# Side-chain swaps in a nanobody against a DUF3168 protein

The target was a DUF3168 domain-containing protein from Actinomycetaceae.

Target sequence: MAGRFPDALDAIEHILAGLVATVRWMPAQLDVLPVAHIRRRSGQSPTVTWQRTVRVQVDVYGQDRDATELVAEQVRDRLENHGGPHITPAGVIDRITVDLEPADTPFIADDLSLITLTVSAVCRATH

Starting nanobody, numbered sequentially rather than by an antibody scheme: QVQLQESGGGLVQPGGSLRLSCAASGTDDAFDFAGWYRQAPGKERELVASILYDLFIKYAESVEGRFTISRDNVKNTLYLQMNSLKPEDTAMYYCRDFYDKSWGQGTQVTVSS

Modelled complex:
């Protein structure tokens, strides 16, 4: 078979390690903040043999709005890394482009801020 | 491209009810984080209700207890049930998907005797 593509979410968890905790599913309670919830979005680019583009939604939750915005900007900068591909234990992401910049959303609860961004991860086939 | 279409507006007497619908096309995952806004003539658009997944639902104080936001993931549709309508609820109502930053074209609600 043609090469295998990395799990984009697994790779992004590695890229964000040490910057912000990540989760793949929304827990019933958000006990530890800040946290980045990451998930795939529909509308991915068609896959060719050596390359697949995966759209990823990144939701950064925190208590203080300004602090949460800072974390979201740091996530945005870490992901977009202009210095070449992301090489991770989960595989190689050739580049990540920001489709929607970090943005405020309506307050979802009195003490819970949410800053959202959307990125496209260009995944390299291996094997 | 995500496209949103509101419907269900109309003319209703005070105390009446309406159910607004917002259908999404161009995506299978609309309305995970979504809301309804309204805009009366000469006023700024205001958030009336929002829903994040099924975990966080928030209403403007002026409509709490009277309006209910909900969604149907199978039909890819957002709803606003409006009960006990008052003349001050008269406005153009818009839906929005917060992840796609999308707006609908609006549906008019007029509450008058």
């Amino acid at each position: 078979m043609a090469g295998r593509f990395p799990d984009a979410l697994d790779a992004i968890e590695h890229i964000l390690a040490g910057l912000v905790a990540t989760v793949r599913w929304m827990p019933a309670q958000l006990d530890v903040l800040p946290v980045a919830h990451i998930r795939r979005r529909s509308g991915q680019s068609p896959t060719v043999t050596w390359q697949r583009t995966v759209r990823v939604q990144v939701d950064v939750y925190g208590q203080d709005r300004d602090a949460t915005e800072l974390v979201a900007e740091q996530v945005r900068d870490r992901l977009e890394n202009h210095g070449g591909p992301h090489i991770t234990p989960a595989g190689v992401i050739d580049r990540i482009t920001v489709d929607l910049e970090p943005a405020d959303t309506p307050f979802i609860a009195d003490d819970l801020s949410l800053i959202t961004l959307t990125v496209s991860a260009v995944c390299r086939a291996t094997h | 491209q995500v496209q949103l279409q509101e419907s269900g507006g109309g003319l209703v007497q005070p105390g009446g009810s309406l159910r607004l619908s917002c259908a999404a096309s161009g995506t299978d995952d609309a309305f995970d984080f979504a809301g309804w806004y309204r805009q009366a003539p000469g006023k700024e658009r205001e958030l009336v209700a929002s829903i994040l997944y099924d975990l966080f639902i928030k209403y403007a104080e002026s409509v709490e207890g009277r309006f209910t936001i909900s969604r149907d993931n199978v039909k890819n549709t957002l709803y606003l049930q409006m009960n006990s309508l008052k003349p001050e609820d008269t406005a153009m109502y818009y839906c929005r998907d917060f992840y796609d930053k999308s707006w609908g074209q609006g549906t008019q609600v007029t509450v008058s005797s």

All structures and binding effects here were computed, and none was measured.

## Round 1

Relative to the starting design, the first template, tyrosine in place of Phe33, aspartate in place of Leu52 and tyrosine in place of Phe98 made the predicted interaction much weaker. No reliable complex emerged. The original side chains had lain against a largely nonpolar target patch that included Tyr61, Pro106, Ile108 and Leu114. Burying aspartate's charge there may have been costly, though the added hydroxyls could also have contributed.

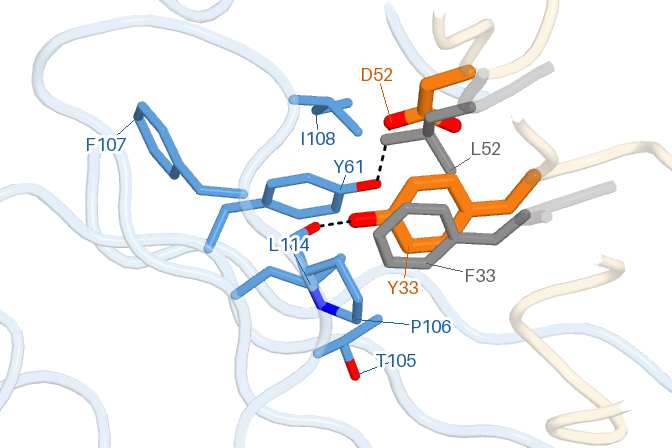
Tyrosine in place of Phe33 and aspartate in place of Leu52 near target Tyr61, Thr105, Ile108 and Leu114, with old side chains gray, new ones orange and target residues blue. Here and below, any dashes link polar atoms that lie close in one sampled model; the discussion ignores those that don't recur across predictions.

## Round 2

Predicted affinity with tryptophan in place of Phe33, leucine in place of Phe56 and leucine in place of Lys101 turned out higher. In CDR1, Trp33 kept the contacts with target Thr105, Ile108 and Leu114 and added Pro106, suggesting that a broader ring suited this patch. In CDR2, Leu56 held target Ile108 but gave up Ala109 and Leu112. In CDR3, Leu101 rested on target Leu100, whereas lysine had only grazed Ala103.

Elsewhere, binder Leu55 reached target Leu30, binder Lys58 hydrogen-bonded to the backbone of target Ile108, and binder Leu52 left target Tyr61. No swap could be credited alone, and all three entered the template.

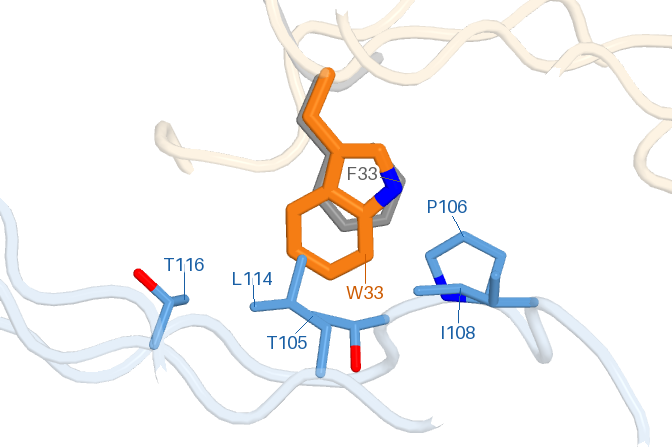
Tryptophan in place of Phe33, with target Thr105, Pro106, Ile108, Leu114 and Thr116.

## Round 3

Methionine in place of Trp33 and glutamate in place of Leu52 likely disfavored complex formation, and strongly. The binder could not be placed with confidence. Both original residues had touched target Ile108 and Leu114, so trading a broad ring for a flexible chain while adding a charge plausibly undermined that hydrophobic packing. The template stood.

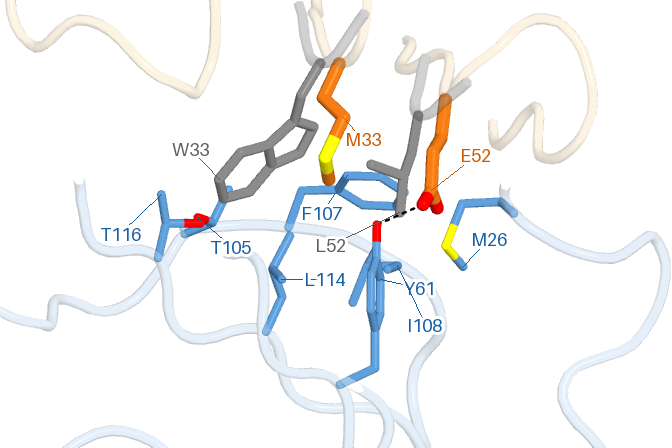
Methionine in place of Trp33 and glutamate in place of Leu52, with target Tyr61, Thr105, Ile108 and Leu114.

## Round 4

Logged asparagine in place of Asp32 and threonine in place of Leu101. Predicted affinity for the target: improved. Asn32 only brushed target Arg39, where aspartate had formed a salt bridge, and Thr101 retained little of leucine's contact with target Leu100. Those losses did not explain the gain. It may have come from binder Arg96, which now hydrogen-bonded to the backbone of target Ala103 and Asp104. Both swaps were carried into the template.

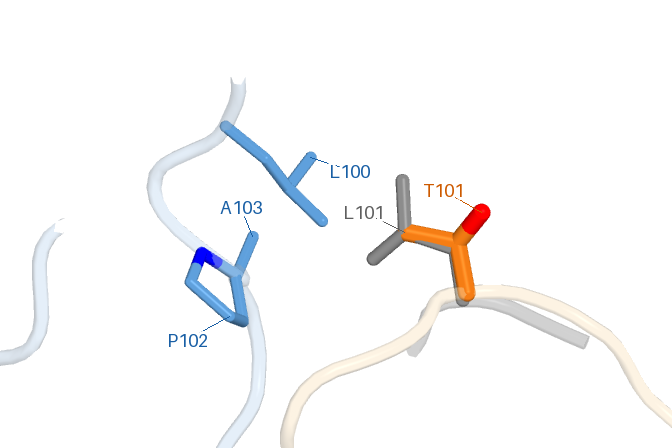
Threonine in place of Leu101, with target Leu100, Pro102 and Ala103.

## Round 5

Compared with the template, isoleucine in place of Thr27, tyrosine in place of Phe98 and tyrosine in place of Thr101 made the modelled interaction far weaker. Lacking a hydroxyl, Ile27 lost the hydrogen bond to target Ser42. Binder Asp29 also lost its bonds to target Arg41 and Ser42. Tyr98 still lay on target Pro106 and Tyr101 met target Pro102, but the cause of the decline could not be isolated. None was kept.

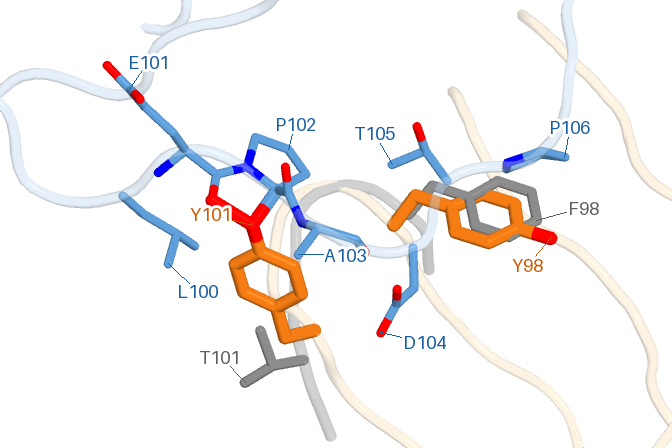
Tyrosines in place of Phe98 and Thr101, beside the target stretch from Leu100 to Pro106.

## Round 6

Computed affinity with serine in place of Asp54 came out essentially unchanged, and the template stayed. This CDR2 aspartate had skimmed target Ala28, and serine made similarly faint contact with Pro27 and Ala28, suggesting that the charge mattered little. Binder Asp29 again lost its bonds to target Arg41 and Ser42, so that loss alone was unlikely to explain round 5.

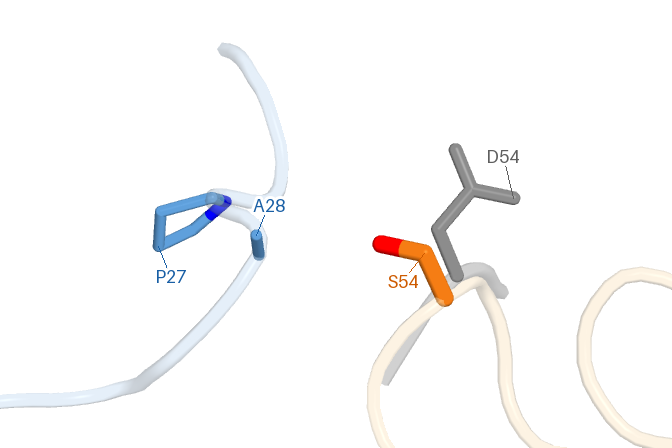
Serine in place of Asp54, with target Pro27 and Ala28.

## Round 7

Aspartate in place of Asn32, phenylalanine in place of Trp33 and asparagine in place of Lys58 likely disfavored complex formation. Asp32 restored the salt bridge to target Arg39, and Asn58 kept the backbone hydrogen bond to target Ile108 while also packing against it. However, the smaller Phe33 missed target Thr116, which tryptophan reached in the template. Binder Leu47 left target Pro106, and binder Arg96 lost its backbone bonds. These losses apparently outweighed the salt bridge, and the swaps were dropped.

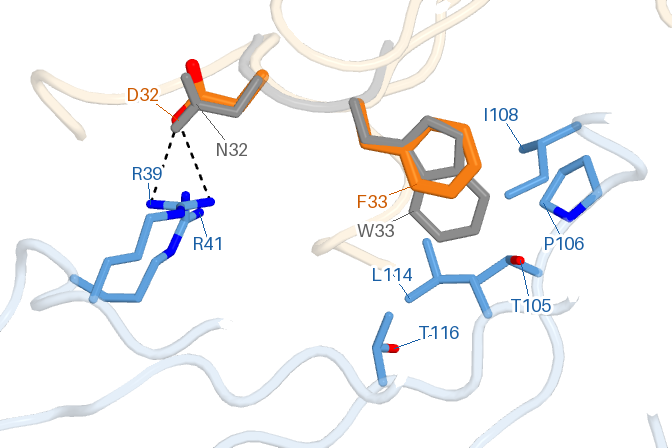
Phenylalanine in place of Trp33 and aspartate in place of Asn32, with target Arg39, Pro106, Ile108 and Thr116.

## Round 8

Logged leucine in place of Asp54 and lysine in place of Asp100. Predicted affinity: sharply worsened, so neither was retained. No dependable binding arrangement was found. Binder Asp100 had formed a salt bridge with target Arg41, which could have repelled a lysine. Leucine also brought nonpolar bulk to a position that had hardly touched target Ala28, and either change could have been responsible.

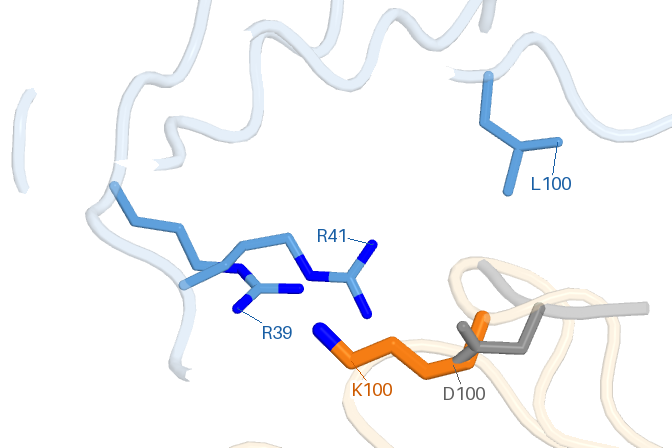
Lysine in place of Asp100, laid onto the earlier design's pose, with target Arg39, Arg41 and Leu100.

## Round 9

Against the template, phenylalanine in place of Tyr53 made the predicted interaction much weaker. The complex became too uncertain to interpret. In CDR2, tyrosine had rested on target Met26 and His37 and hydrogen-bonded to Arg39. Phenylalanine lacked only the hydroxyl, suggesting that this position needed more than a bare benzene ring to engage the arginine. Tyr53 remained.

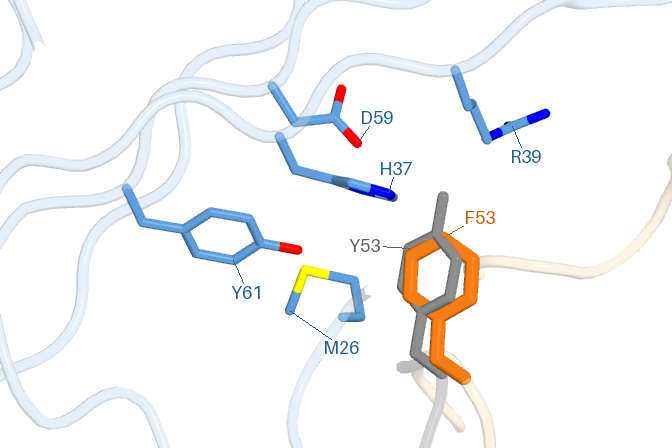
Phenylalanine in place of Tyr53, laid onto the earlier design's pose, with target Met26, His37 and Arg39.

## Round 10

Modelled affinity with proline in place of Thr27 and proline in place of Arg96 turned out far lower. No credible pose resulted. Thr27 had hydrogen-bonded to target Ser42, and Arg96 to the backbone of target Ala103 and Asp104. Proline's side chain could supply none of these bonds, and its rigid ring may have distorted either loop. The template was unchanged.

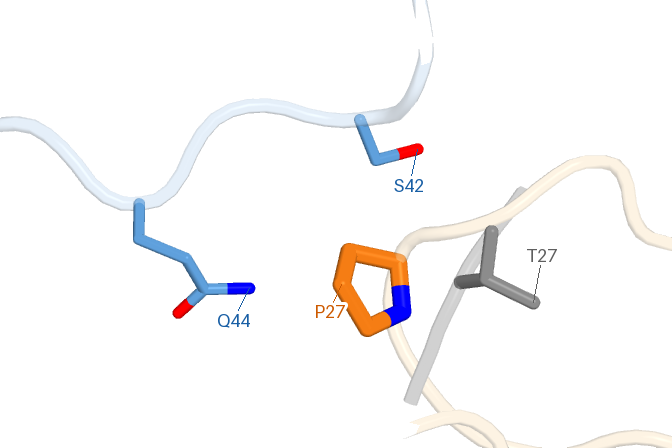
Proline in place of Thr27, with target Ser42 and Gln44.

## Round 11

Serine in place of Asn32, arginine in place of Tyr99 and phenylalanine in place of Thr101 likely disfavored complex formation by a wide margin. The binder's placement was unresolved. Asn32 and Thr101 had made only marginal contacts, but CDR3's Tyr99 had covered target Gln57, Asp59 and Thr116 and hydrogen-bonded to Asp59. Losing that ring, and adding positive charge near target Arg39 and Arg41, seemed the likeliest cause. All three were discarded.

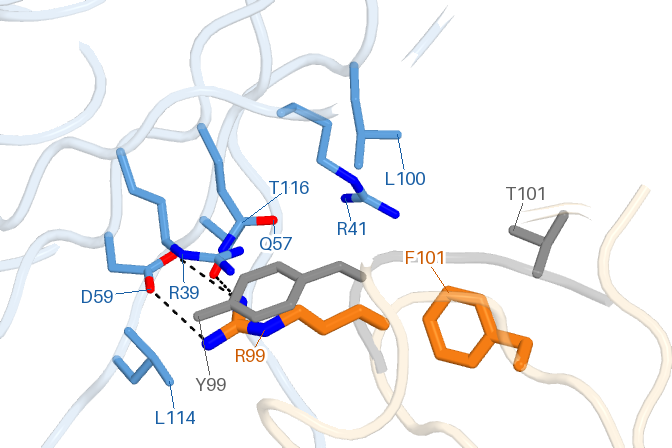
Arginine in place of Tyr99 and phenylalanine in place of Thr101, with target Arg39, Arg41, Asp59 and Leu100.

## Round 12

Logged glutamine in place of Leu56 and methionine in place of Tyr99. Expected affinity: greatly worsened. Again the pose was unreliable. Glutamine put a polar amide where leucine had met target Ile108, while methionine offered neither tyrosine's flat ring nor its hydroxyl for target Asp59. Both were plausible costs, and the template stood.

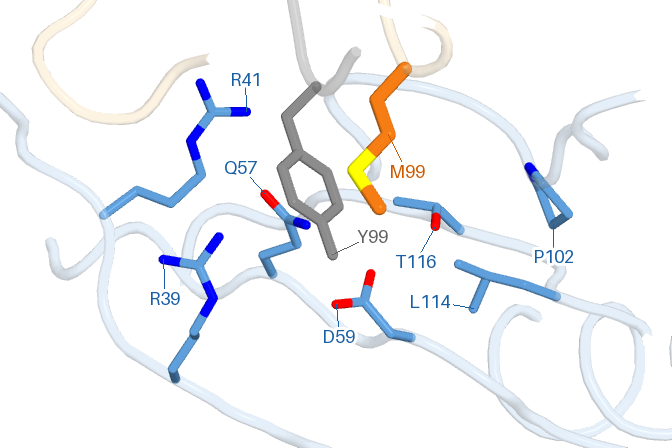
Methionine in place of Tyr99, with target Gln57, Asp59 and Thr116.

## Round 13

Relative to the template, valine in place of Asp54 made the computed interaction far weaker. Valine sat more closely against target Ala28, yet binder Leu47 lost target Pro106 and binder Arg96 lost its backbone bonds, as in round 7. With serine tolerated and leucine part of another large decline, a nonpolar branched residue here may have shifted the loop or the whole binder. Asp54 stayed.

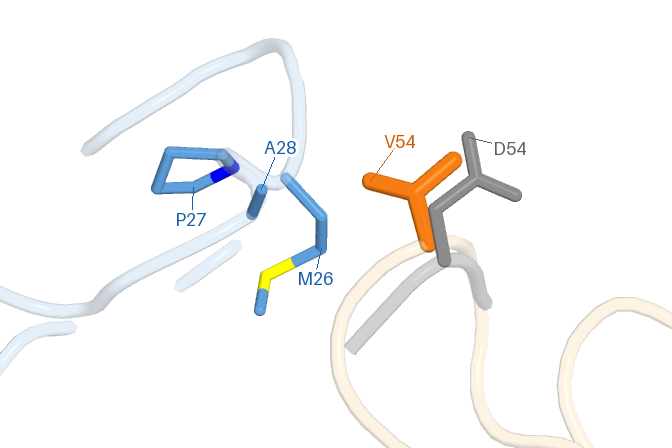
Valine in place of Asp54, with target Met26, Pro27 and Ala28.

## Round 14

Predicted affinity with serine in place of Thr27, asparagine in place of Asp28 and glutamate in place of Leu52 proved much lower. No trustworthy complex formed in the model. The CDR1 swaps were conservative and could in principle have preserved the hydrogen bonds to target Ser42, especially as Asp28 had used its backbone. Suspicion fell more on glutamate's charge beside target Ile108, echoing rounds 1 and 3. Nothing was carried forward.

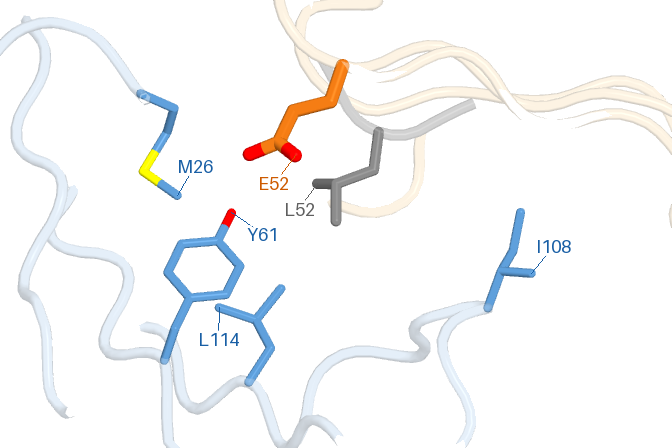
Glutamate in place of Leu52, with target Met26, Tyr61, Ile108 and Leu114.

## Round 15

Tryptophan in place of Tyr53 likely favored complex formation, and this variant became the template. The indole kept the contacts with target Met26 and His37 and lay against Arg39 instead of hydrogen-bonding to it. Tyrosine's hydrogen bond was therefore dispensable. Together with round 9, this suggested that the ring had to engage the arginine, through either a hydroxyl or a larger aromatic face.

Binder Arg96 gained a salt bridge with target Asp104 while losing its bond to the Ala103 backbone, and binder Asp29 lost its hydrogen bonds to target Ser42.

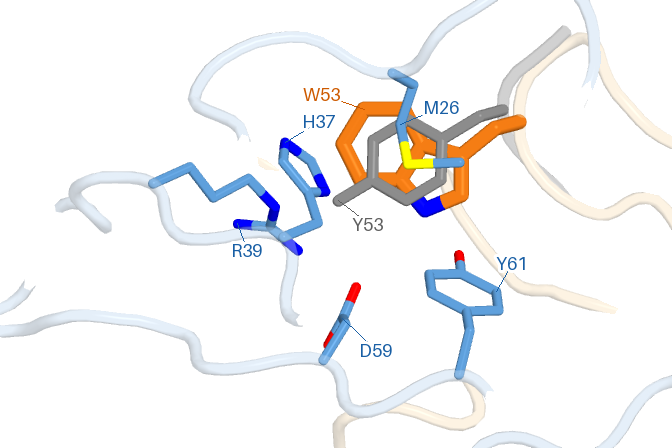
Tryptophan in place of Tyr53, with target Met26, His37 and Arg39.

## Round 16

Logged valine in place of Leu52, glutamine in place of Phe98 and glutamate in place of Asp100. Predicted affinity: markedly worsened, and the template stayed. The pose could not be established. Shorter valine may have fallen short of target Ile108, and glutamine removed the ring that had rested on target Pro106. Binder Asp100 had by then only grazed target Arg41 and Leu100, making its swap the less obvious suspect.

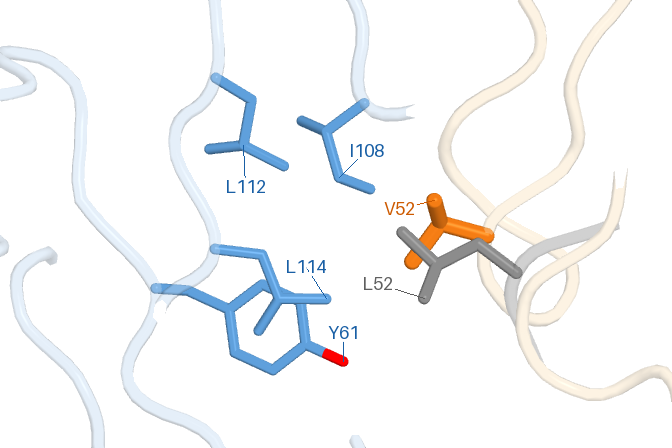
Valine in place of Leu52, with target Tyr61, Ile108, Leu112 and Leu114.

## The best design and what the target favored

The round 15 design was the best overall, with a confidently modelled interface and far better predicted binding than the start. Its changes were Asn32, Trp33, Trp53, Leu56 and Thr101.

Final sequence: QVQLQESGGGLVQPGGSLRLSCAASGTDDAFNWAGWYRQAPGKERELVASILWDLLIKYAESVEGRFTISRDNVKNTLYLQMNSLKPEDTAMYYCRDFYDTSWGQGTQVTVSS

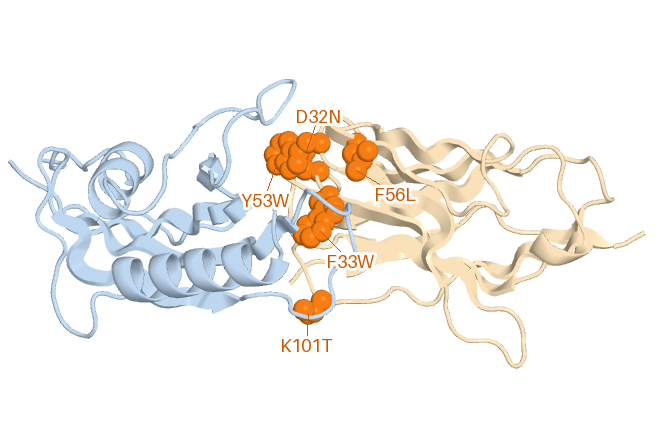
The final complex, with the target pale blue, the binder pale orange and side chains that differ from the start as orange spheres.

The predictions favored broad aromatic rings at the core of the interface: binder Trp53 against target Met26, His37 and Arg39, and binder Trp33 over target Thr105, Pro106, Ile108 and Leu114. Only the gain at position 53 was isolated. Hydrophobic residues surrounded these rings, with binder Leu52 and Leu56 on target Ile108, Leu47 and Phe98 on target Pro106, and Leu55 on target Met26, Gln29 and Leu30.

The favored polar contacts paired binder Tyr99 with target Asp59, Arg96 with target Asp104, Asp29 with target Arg39 and Arg41, and Thr27 and Asp28 with target Ser42. Binder Lys58 bonded to the target's Ile108 backbone. Small polar residues sufficed at binder positions 32, 54 and 101.

Most clearly, the predictions argued against phenylalanine at binder position 53 and valine at 54. On the weaker evidence of combined swaps, they also discouraged acidic or shorter residues at 52, loss of the rings at 33, 98 or 99, proline at 27 or 96, and positive charge near the target's Arg39 and Arg41.